Swaps in an antibody against a PRC-barrel domain protein

The target, a PRC-barrel domain protein from Methanobrevibacter cuticularis: MKVTDLIGMVVVDKNGESVGTVNDVDIDENSGSIKEVDLNLNQKIFSDERGVIEFDQIEDISYAVLLNAILDLE

The starting antibody Fv: VH: QVQLQQSGPELVKPGVSVKISCKASGYTFTKYMMYWVKQRPGQGLEWIGWISPRSGKTKYNEKFKGKATLTADTSSSTASMQLSSLTSEDSAVYFCARTINYALGYWGQGTSVTVSS VL: DIVLTQSPASLAVSLGQRATISCRASESLDGEVGSNLNWYQQKPGQPPKLLIYRASRLASGIPARFSGSGSRTDFTLTINPVEADDVATYYCQQKMYGTITFGSGTKLEIK

The predicted pose of the binder on its target:
């Protein structure tokens, strides 16, 4: 999967909510691994426009980016 | 395997409070919200609210604000609902439930609350 | 507040026939990852059992004779063929943006 395929994907938490979309990825320049994922947050759920998750919060990438827990930002 | 074990039936007088517990097992309690649903005898299902055990954040159906109070104890993996100022309208079976694949796929066995006149 | 209107309130169907239950929402249930409507079966003395999620996706362990369809505001649960074990009450349910509404229920009986 290319990073450009990830951008704009819907993010779904363990509550099954569409919590946002992928805005960008932050790479650890030393390891070349994805470190963090920036989100455009769903304004029907969250007051903030942007959020950040750690890459290890992602359980699977299939029809959407599936998180391994509920997204509890506020 | 996921299990939600609810506390036993309650027979109470009007005006008092009751607390219903829901003990979760077979999954990481803090990773999922807990939902609460009311069902009066012979009636349909009515959403009460949810709680995030991780943050303690809650959301209530407006109808139940002031009636129901949701809490969660992460050390015991137990969600609880307190019903205050009980009336005959509060006589019902109360369920806790958790999501699977978006929808409420795991349900407790239900706790019957009977408010005697 | 999203209102779900279920019809009919009760339904009697012969064994082996098709049962069709309707659910109409007061506003669109379209979502980014599918329709935000679920279907449950409930037998007396038991908690609800999930049948269909996201309008058309069959829950694990549910027989393929249960199916769901629809989008936006109009949704249908179909049971084909109806078996004796299907005597129950059926509820539609929406779960959008942190809130939940249930339909009023449809009782299915064998005639």
């Amino acid at each position: 999967m290319k990073v450009t395929d990830l951008i704009g994907m819907v993010v779904v938490d363990k509550n099954g909510e569409s919590v946002g979309t992928v805005n960008d990825v932050d790479i650890d320049e030393n390891s070349g691994s994805i470190k963090e994922v920036d989100l455009n947050l769903n304004q029907k759920i969250f007051s903030d426009e942007r959020g950040v998750i750690e890459f290890d919060q992602i359980e699977d990438i299939s029809y959407a980016v599936l998180l391994n827990a509920i997204l509890d930002l506020e | 395997q996921v299990q939600l074990q609810q506390s036993g039936p309650e027979l109470v007088k009007p005006g008092v409070s009751v607390k219903i517990s829901c003990k979760a097992s077979g999954y990481t309690f803090t990773k999922y919200m807990m939902y609460w649903v009311k069902q009066r005898p012979g009636q349909g299902l009515e959403w009460i609210g949810w709680i995030s055990p991780r943050s303690g954040k809650t959301k209530y159906n407006e109808k139940f604000k002031g009636k129901a109070t949701l809490t969660a104890d992460t050390s015991s993996s137990t969600a609880s609902m307190q019903l205050s100022s009980l009336t005959s309208e509060d006589s019902a079976v109360y369920f806790c439930a958790r999501t699977i694949n978006y929808a409420l796929g795991y349900w407790g066995q239900g706790t019957s609350v009977t408010v005697s006149s | 507040d999203i209102v779900l209107t279920q019809s009919p309130a009760s339904l009697a169907v012969s064994l082996g026939q098709r049962a069709t239950i309707s659910c109409r929402a007061s506003e669109s249930l379209d979502g980014e990852v599918g329709s935000n409507l679920n279907w449950y079966q409930q037998k007396p003395g038991q908690p609800p059992k999930l049948l269909i999620y996201r309008a058309s996706r069959l829950a694990s362990g549910i027989p393929a004779r249960f199916s769901g369809s629809g989008s936006r505001t109009d949704f249908t649960l179909t049971i084909n063929p109806v078996e004796a074990d299907d005597v129950a009450t059926y509820y539609c349910q929406q779960k959008m943006y942190g809130t939940i509404t249930f339909g009023s229920g449809t009782k299915l009986e064998i005639k």

The site comprises strand residues V10 and V12 and loop residues K14 to S18, N42, K44, I45, Y63 and N68 to E74. Antibody residues are marked HC (heavy chain) or LC (light chain) and numbered sequentially along each chain; unmarked residues are the target's. All structures and binding outcomes here are computed, and none is measured. The starting Fv is the first running best.

1. Problem: Would you expect LC E32K to loosen the antibody's predicted hold? Solution: Yes, greatly. In CDR-L1, LC E32 lies against V10 and S18 and hydrogen-bonds to S18. Lysine reverses the charge and cannot accept that bond, which may explain the loss, though this design has no reliable pose to inspect.

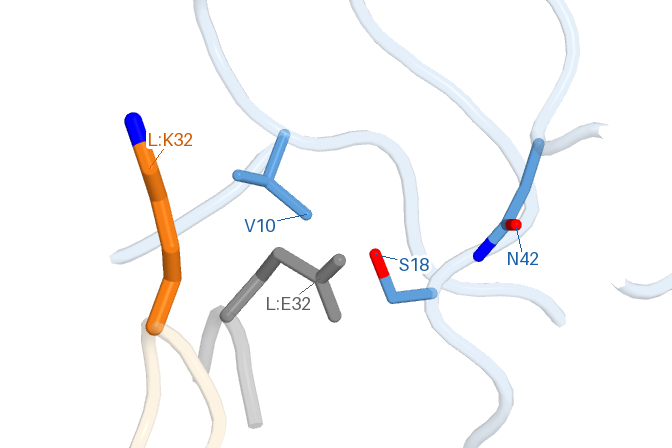
LC E32K overlaid on the earlier pose near V10, S18 and N42, with the old side chain gray, the new one orange and target residues blue. Here and below, any dashes link polar atoms that lie close in one sampled model; the description keeps to bonds found in a majority of the models.

2. Problem: With HC K31V and LC Y97E, is the antibody predicted to attach better? Solution: No, less well. HC K31 (CDR-H1) rests on A69 and pairs backbones with I70, while LC Y97 (CDR-L3) covers K44 and I45. Valine shortens the reach and glutamate removes a ring, so either could cost packing. The new pose is uncertain.

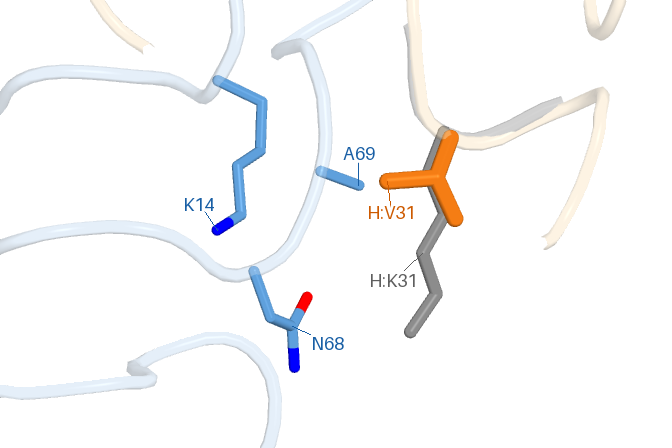
HC K31V with K14, N68 and A69.

3. Problem: Would one anticipate weaker predicted binding from HC M33V with HC Y35F? Solution: Yes, much weaker binding is predicted, and the pose is unsettled. In CDR-H1, HC M33 touches I70 and HC Y35 hydrogen-bonds to N15. Valine may fall short of I70, and phenylalanine lacks the bonding hydroxyl; their effects cannot be separated.

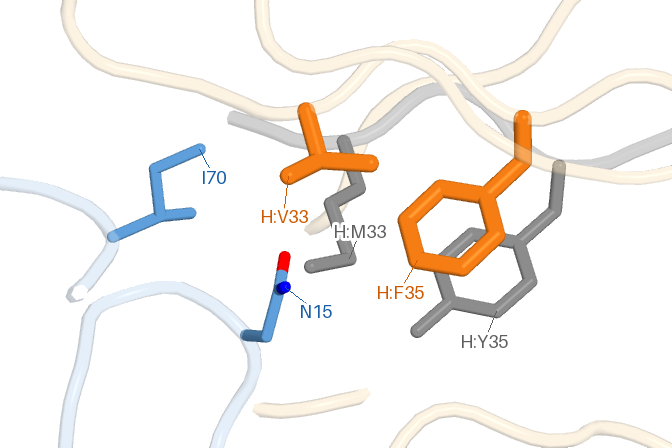
HC M33V and HC Y35F with N15 and I70.

4. Problem: HC Y32R plus LC Y97W: good idea or bad idea for binding? Solution: Bad idea; predicted binding drops steeply. HC Y32 (CDR-H1) lies against K14, where arginine could meet repulsion. Tryptophan may be too bulky for the place LC Y97 fills by K44 and I45. No dependable pose confirms either reading.

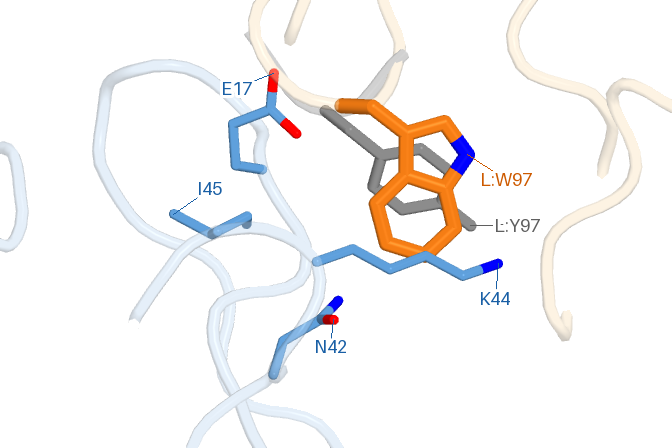
LC Y97W overlaid on the earlier pose near E17, N42, K44 and I45.

5. Problem: Is the effect of HC S55N with HC Y102T on predicted affinity positive, negative or null? Solution: Strongly negative. HC S55 (CDR-H2) hydrogen-bonds to D72, and HC Y102 (CDR-H3) lies over G16. Asparagine may misplace the bond, and threonine offers no flat ring to cover glycine, but the model cannot place this design confidently.

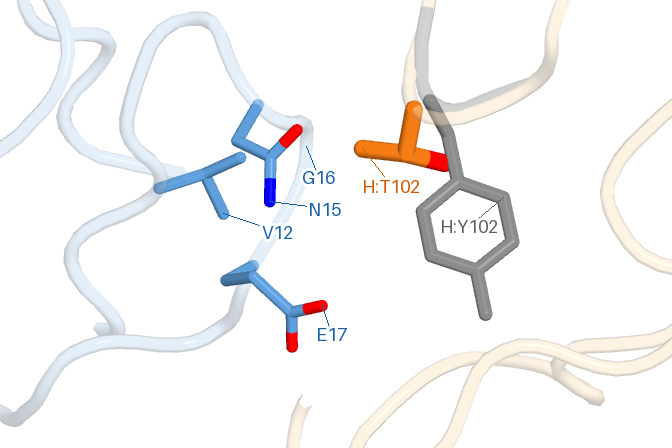
HC Y102T overlaid on the earlier pose near V12, N15, G16 and E17.

6. Problem: Would you expect LC E32L with LC G98P to loosen the modelled hold? Solution: Yes, it loosens. Leucine cannot keep the bond from LC E32 to S18. LC G98 (CDR-L3) only grazes E17, but proline could distort its loop. With the pose in doubt, either may be responsible.

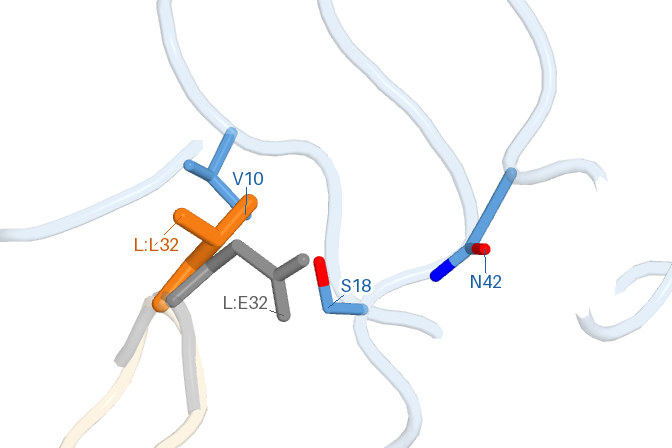
LC E32L overlaid on the earlier pose near V10, S18 and N42.

7. Problem: After HC I100E and LC R54L, is the antibody predicted to attach better? Solution: Yes, it attaches better, and both swaps enter the running best. HC position 100 (CDR-H3) has no lasting target contact before or after, and leucine gives up the bond from LC R54 (CDR-L2) to the G16 backbone. Elsewhere, HC R54 (CDR-H2) gains a salt bridge with D72, and HC Y102 gains packing on V12 and a hydrogen bond to Y63. The benefit seems indirect and cannot be assigned to either swap.

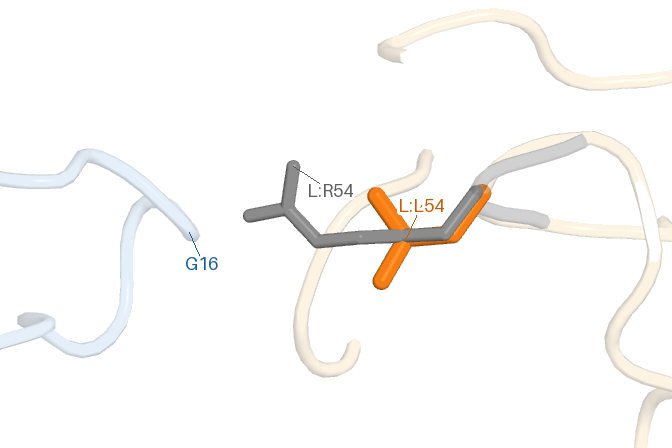
LC R54L with G16.

8. Problem: Is the HC S55D design predicted to bind less well than the running best? Solution: Yes, far weaker binding is predicted. Serine touches and hydrogen-bonds to D72; aspartate keeps no stable contact. The antibody shifts, losing the links from HC S52 and HC R54 to D72 and the packing of HC T99 on N15. Repulsion between the two carboxylates is a likely cause.

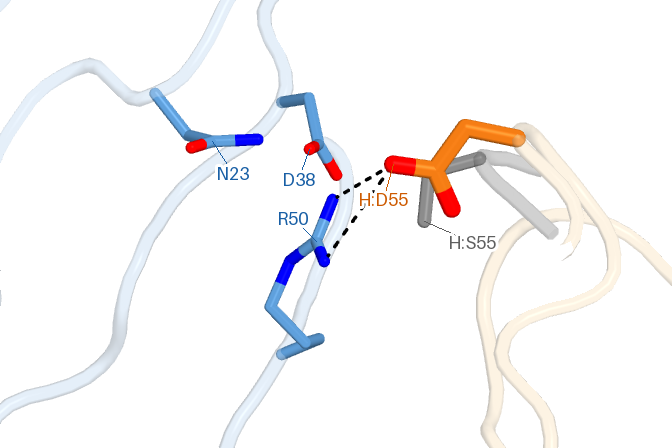
HC S55D near N23, D38 and R50, with the earlier binder overlaid on this design's pose.

9. Problem: LC G31D: good idea or bad idea for binding? Solution: Neither, really. Predicted binding holds about steady, and the running best stands. This CDR-L1 glycine has no regular target contact and aspartate merely brushes S18, while LC V33 loses its packing on Y63. The position seems peripheral enough to tolerate a charge.

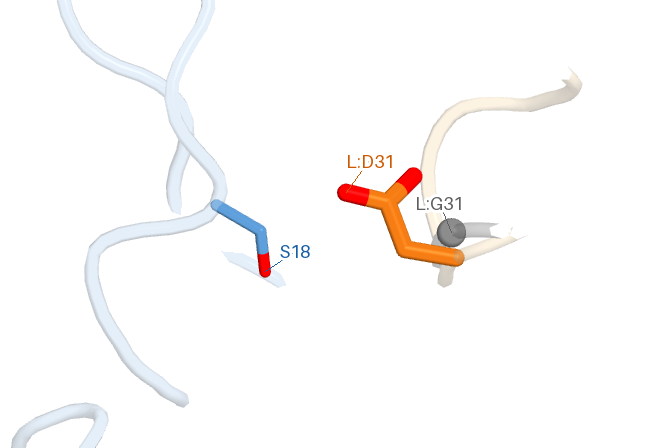
LC G31D with S18.

10. Problem: Is the predicted effect of HC M33Y with LC G31D positive, negative or null? Solution: Positive, and both swaps join the running best. Tyrosine packs on N15 and I70, as methionine does in the preceding best, and LC D31 again brushes S18. Packing of HC Y35 on N15 and LC V33 on Y63 is lost. Since LC G31D alone changes little, the tyrosine probably supplies the gain, perhaps by filling the space more fully.

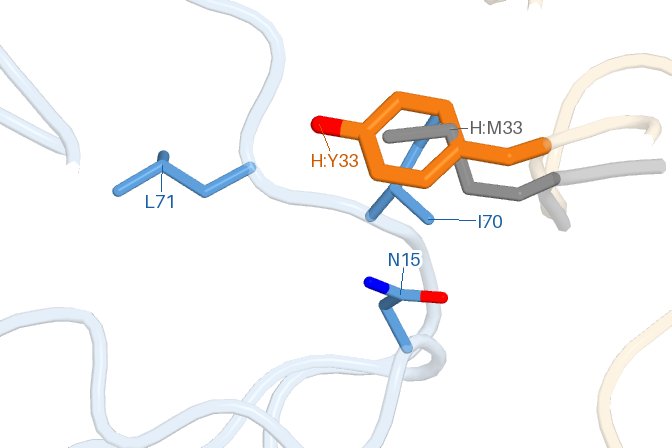
HC M33Y with N15, I70 and L71.

11. Problem: Would you expect HC Y32I with LC K95L to loosen the predicted hold? Solution: Yes, severely, leaving no trustworthy pose. Isoleucine removes the ring against K14. Leucine can make neither the salt bridge from LC K95 (CDR-L3) to E17 nor its hydrogen bond to the N15 backbone. Both losses could matter.

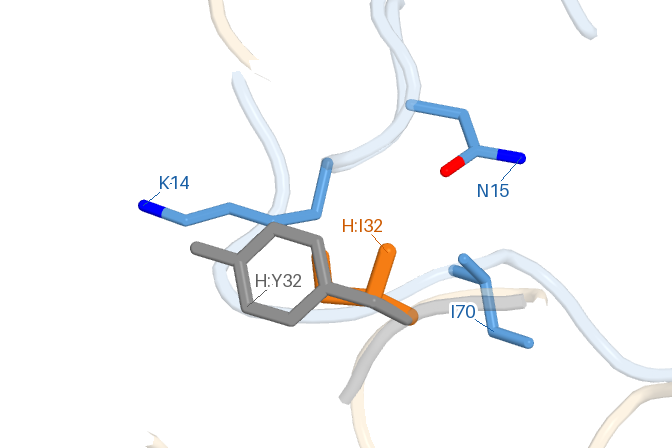
HC Y32I with K14, N15 and I70.

12. Problem: Do HC R54D and LC E32D make the antibody attach better in the model? Solution: No, much less well. HC R54 packs on D72, bonds to its backbone and pairs with its charge; aspartate instead sets a like charge beside it. LC D32 preserves the contacts with V10 and S18, so the HC swap is the likelier cause.

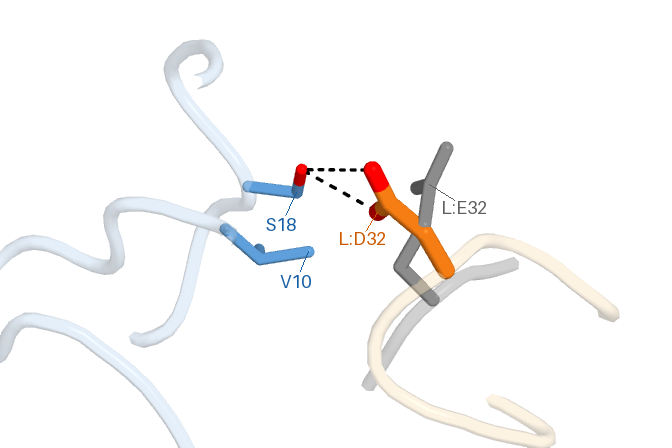
LC E32D with V10 and S18.

13. Problem: Would one anticipate weaker modelled binding from HC Y33F with HC S52Y? Solution: Yes, much weaker binding is predicted. Phenylalanine keeps a ring for N15 and I70 but drops the hydroxyl. Tyrosine may crowd the spot where the small HC S52 (CDR-H2) bonds to D72. The pose is unreliable, and neither swap is tested alone.

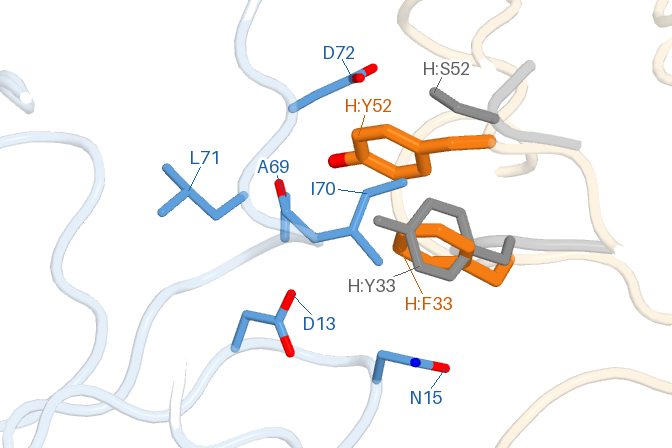
HC Y33F and HC S52Y overlaid on the earlier pose near N15, I70 and D72.

14. Problem: LC I100T: good idea or bad idea for binding? Solution: Good idea; predicted affinity rises sharply, making this the running best. Neither isoleucine nor threonine at this CDR-L3 position keeps contact with the target. Nearby, LC Y97 gains a hydrogen bond to K44 and stops packing on I45. The smaller, polar side chain may let the loop settle differently, but the contacts do not explain so large a gain.

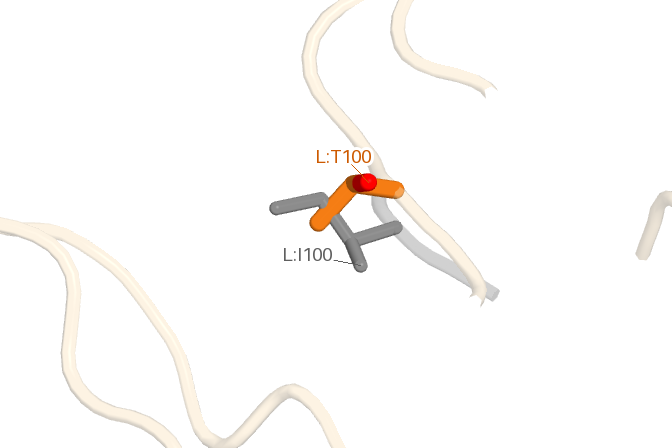
LC I100T, with no target residue close enough to draw.

15. Problem: Is the effect of HC Y33N with HC S55T on computed affinity positive, negative or null? Solution: Strongly negative. Asparagine removes the ring against N15 and I70. Threonine keeps a hydroxyl, but its extra methyl may disturb the bonds from HC S55 to D72. Without a firm pose, both explanations remain tentative.

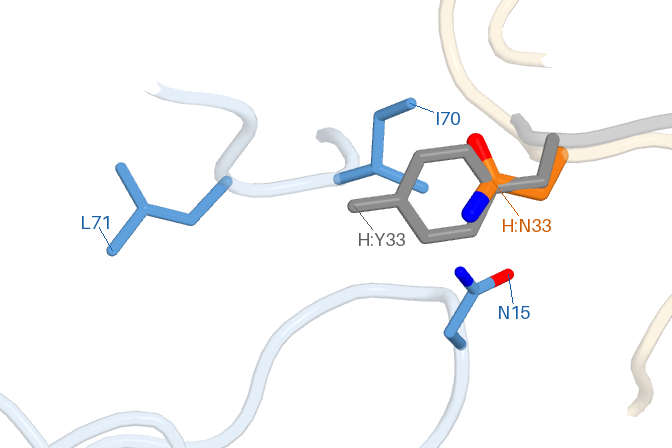
HC Y33N with N15, I70 and L71.

Design 14 is the overall best, with a confident modelled interface and far better predicted binding than the start. It carries HC M33Y, HC I100E, LC G31D, LC R54L and LC I100T.

Its sequence: VH: QVQLQQSGPELVKPGVSVKISCKASGYTFTKYYMYWVKQRPGQGLEWIGWISPRSGKTKYNEKFKGKATLTADTSSSTASMQLSSLTSEDSAVYFCARTENYALGYWGQGTSVTVSS VL: DIVLTQSPASLAVSLGQRATISCRASESLDDEVGSNLNWYQQKPGQPPKLLIYLASRLASGIPARFSGSGSRTDFTLTINPVEADDVATYYCQQKMYGTTTFGSGTKLEIK

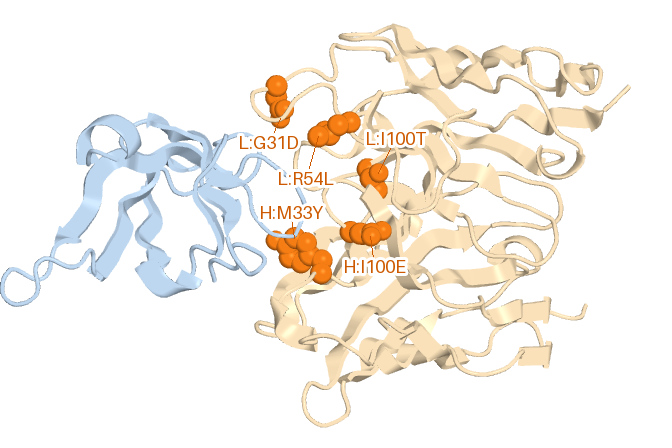
The final complex, with the target pale blue, the binder pale orange and side chains that differ from the start as orange spheres.

Around D72, the predictions favor small hydroxyl side chains at HC S52 and HC S55 and a positive charge at HC R54, which finally bridges to both D72 and E74. Along K14 to E17, they favor tyrosines at HC Y32, HC Y33, HC Y35 and HC Y102, with HC Y33 also covering I70, and the charge of LC K95 facing E17. At the edges, they favor keeping HC K31 by A69, LC Y97 by K44 and an acidic residue at LC position 32 by V10 and S18. Many of these preferences rest on paired swaps and are provisional.

The predictions argue most clearly against acidic side chains beside D72 and lysine at LC position 32, and more tentatively against shrinking the contacting tyrosines. They also favor exploring positions just outside the interface, as threonine at LC position 100 shows.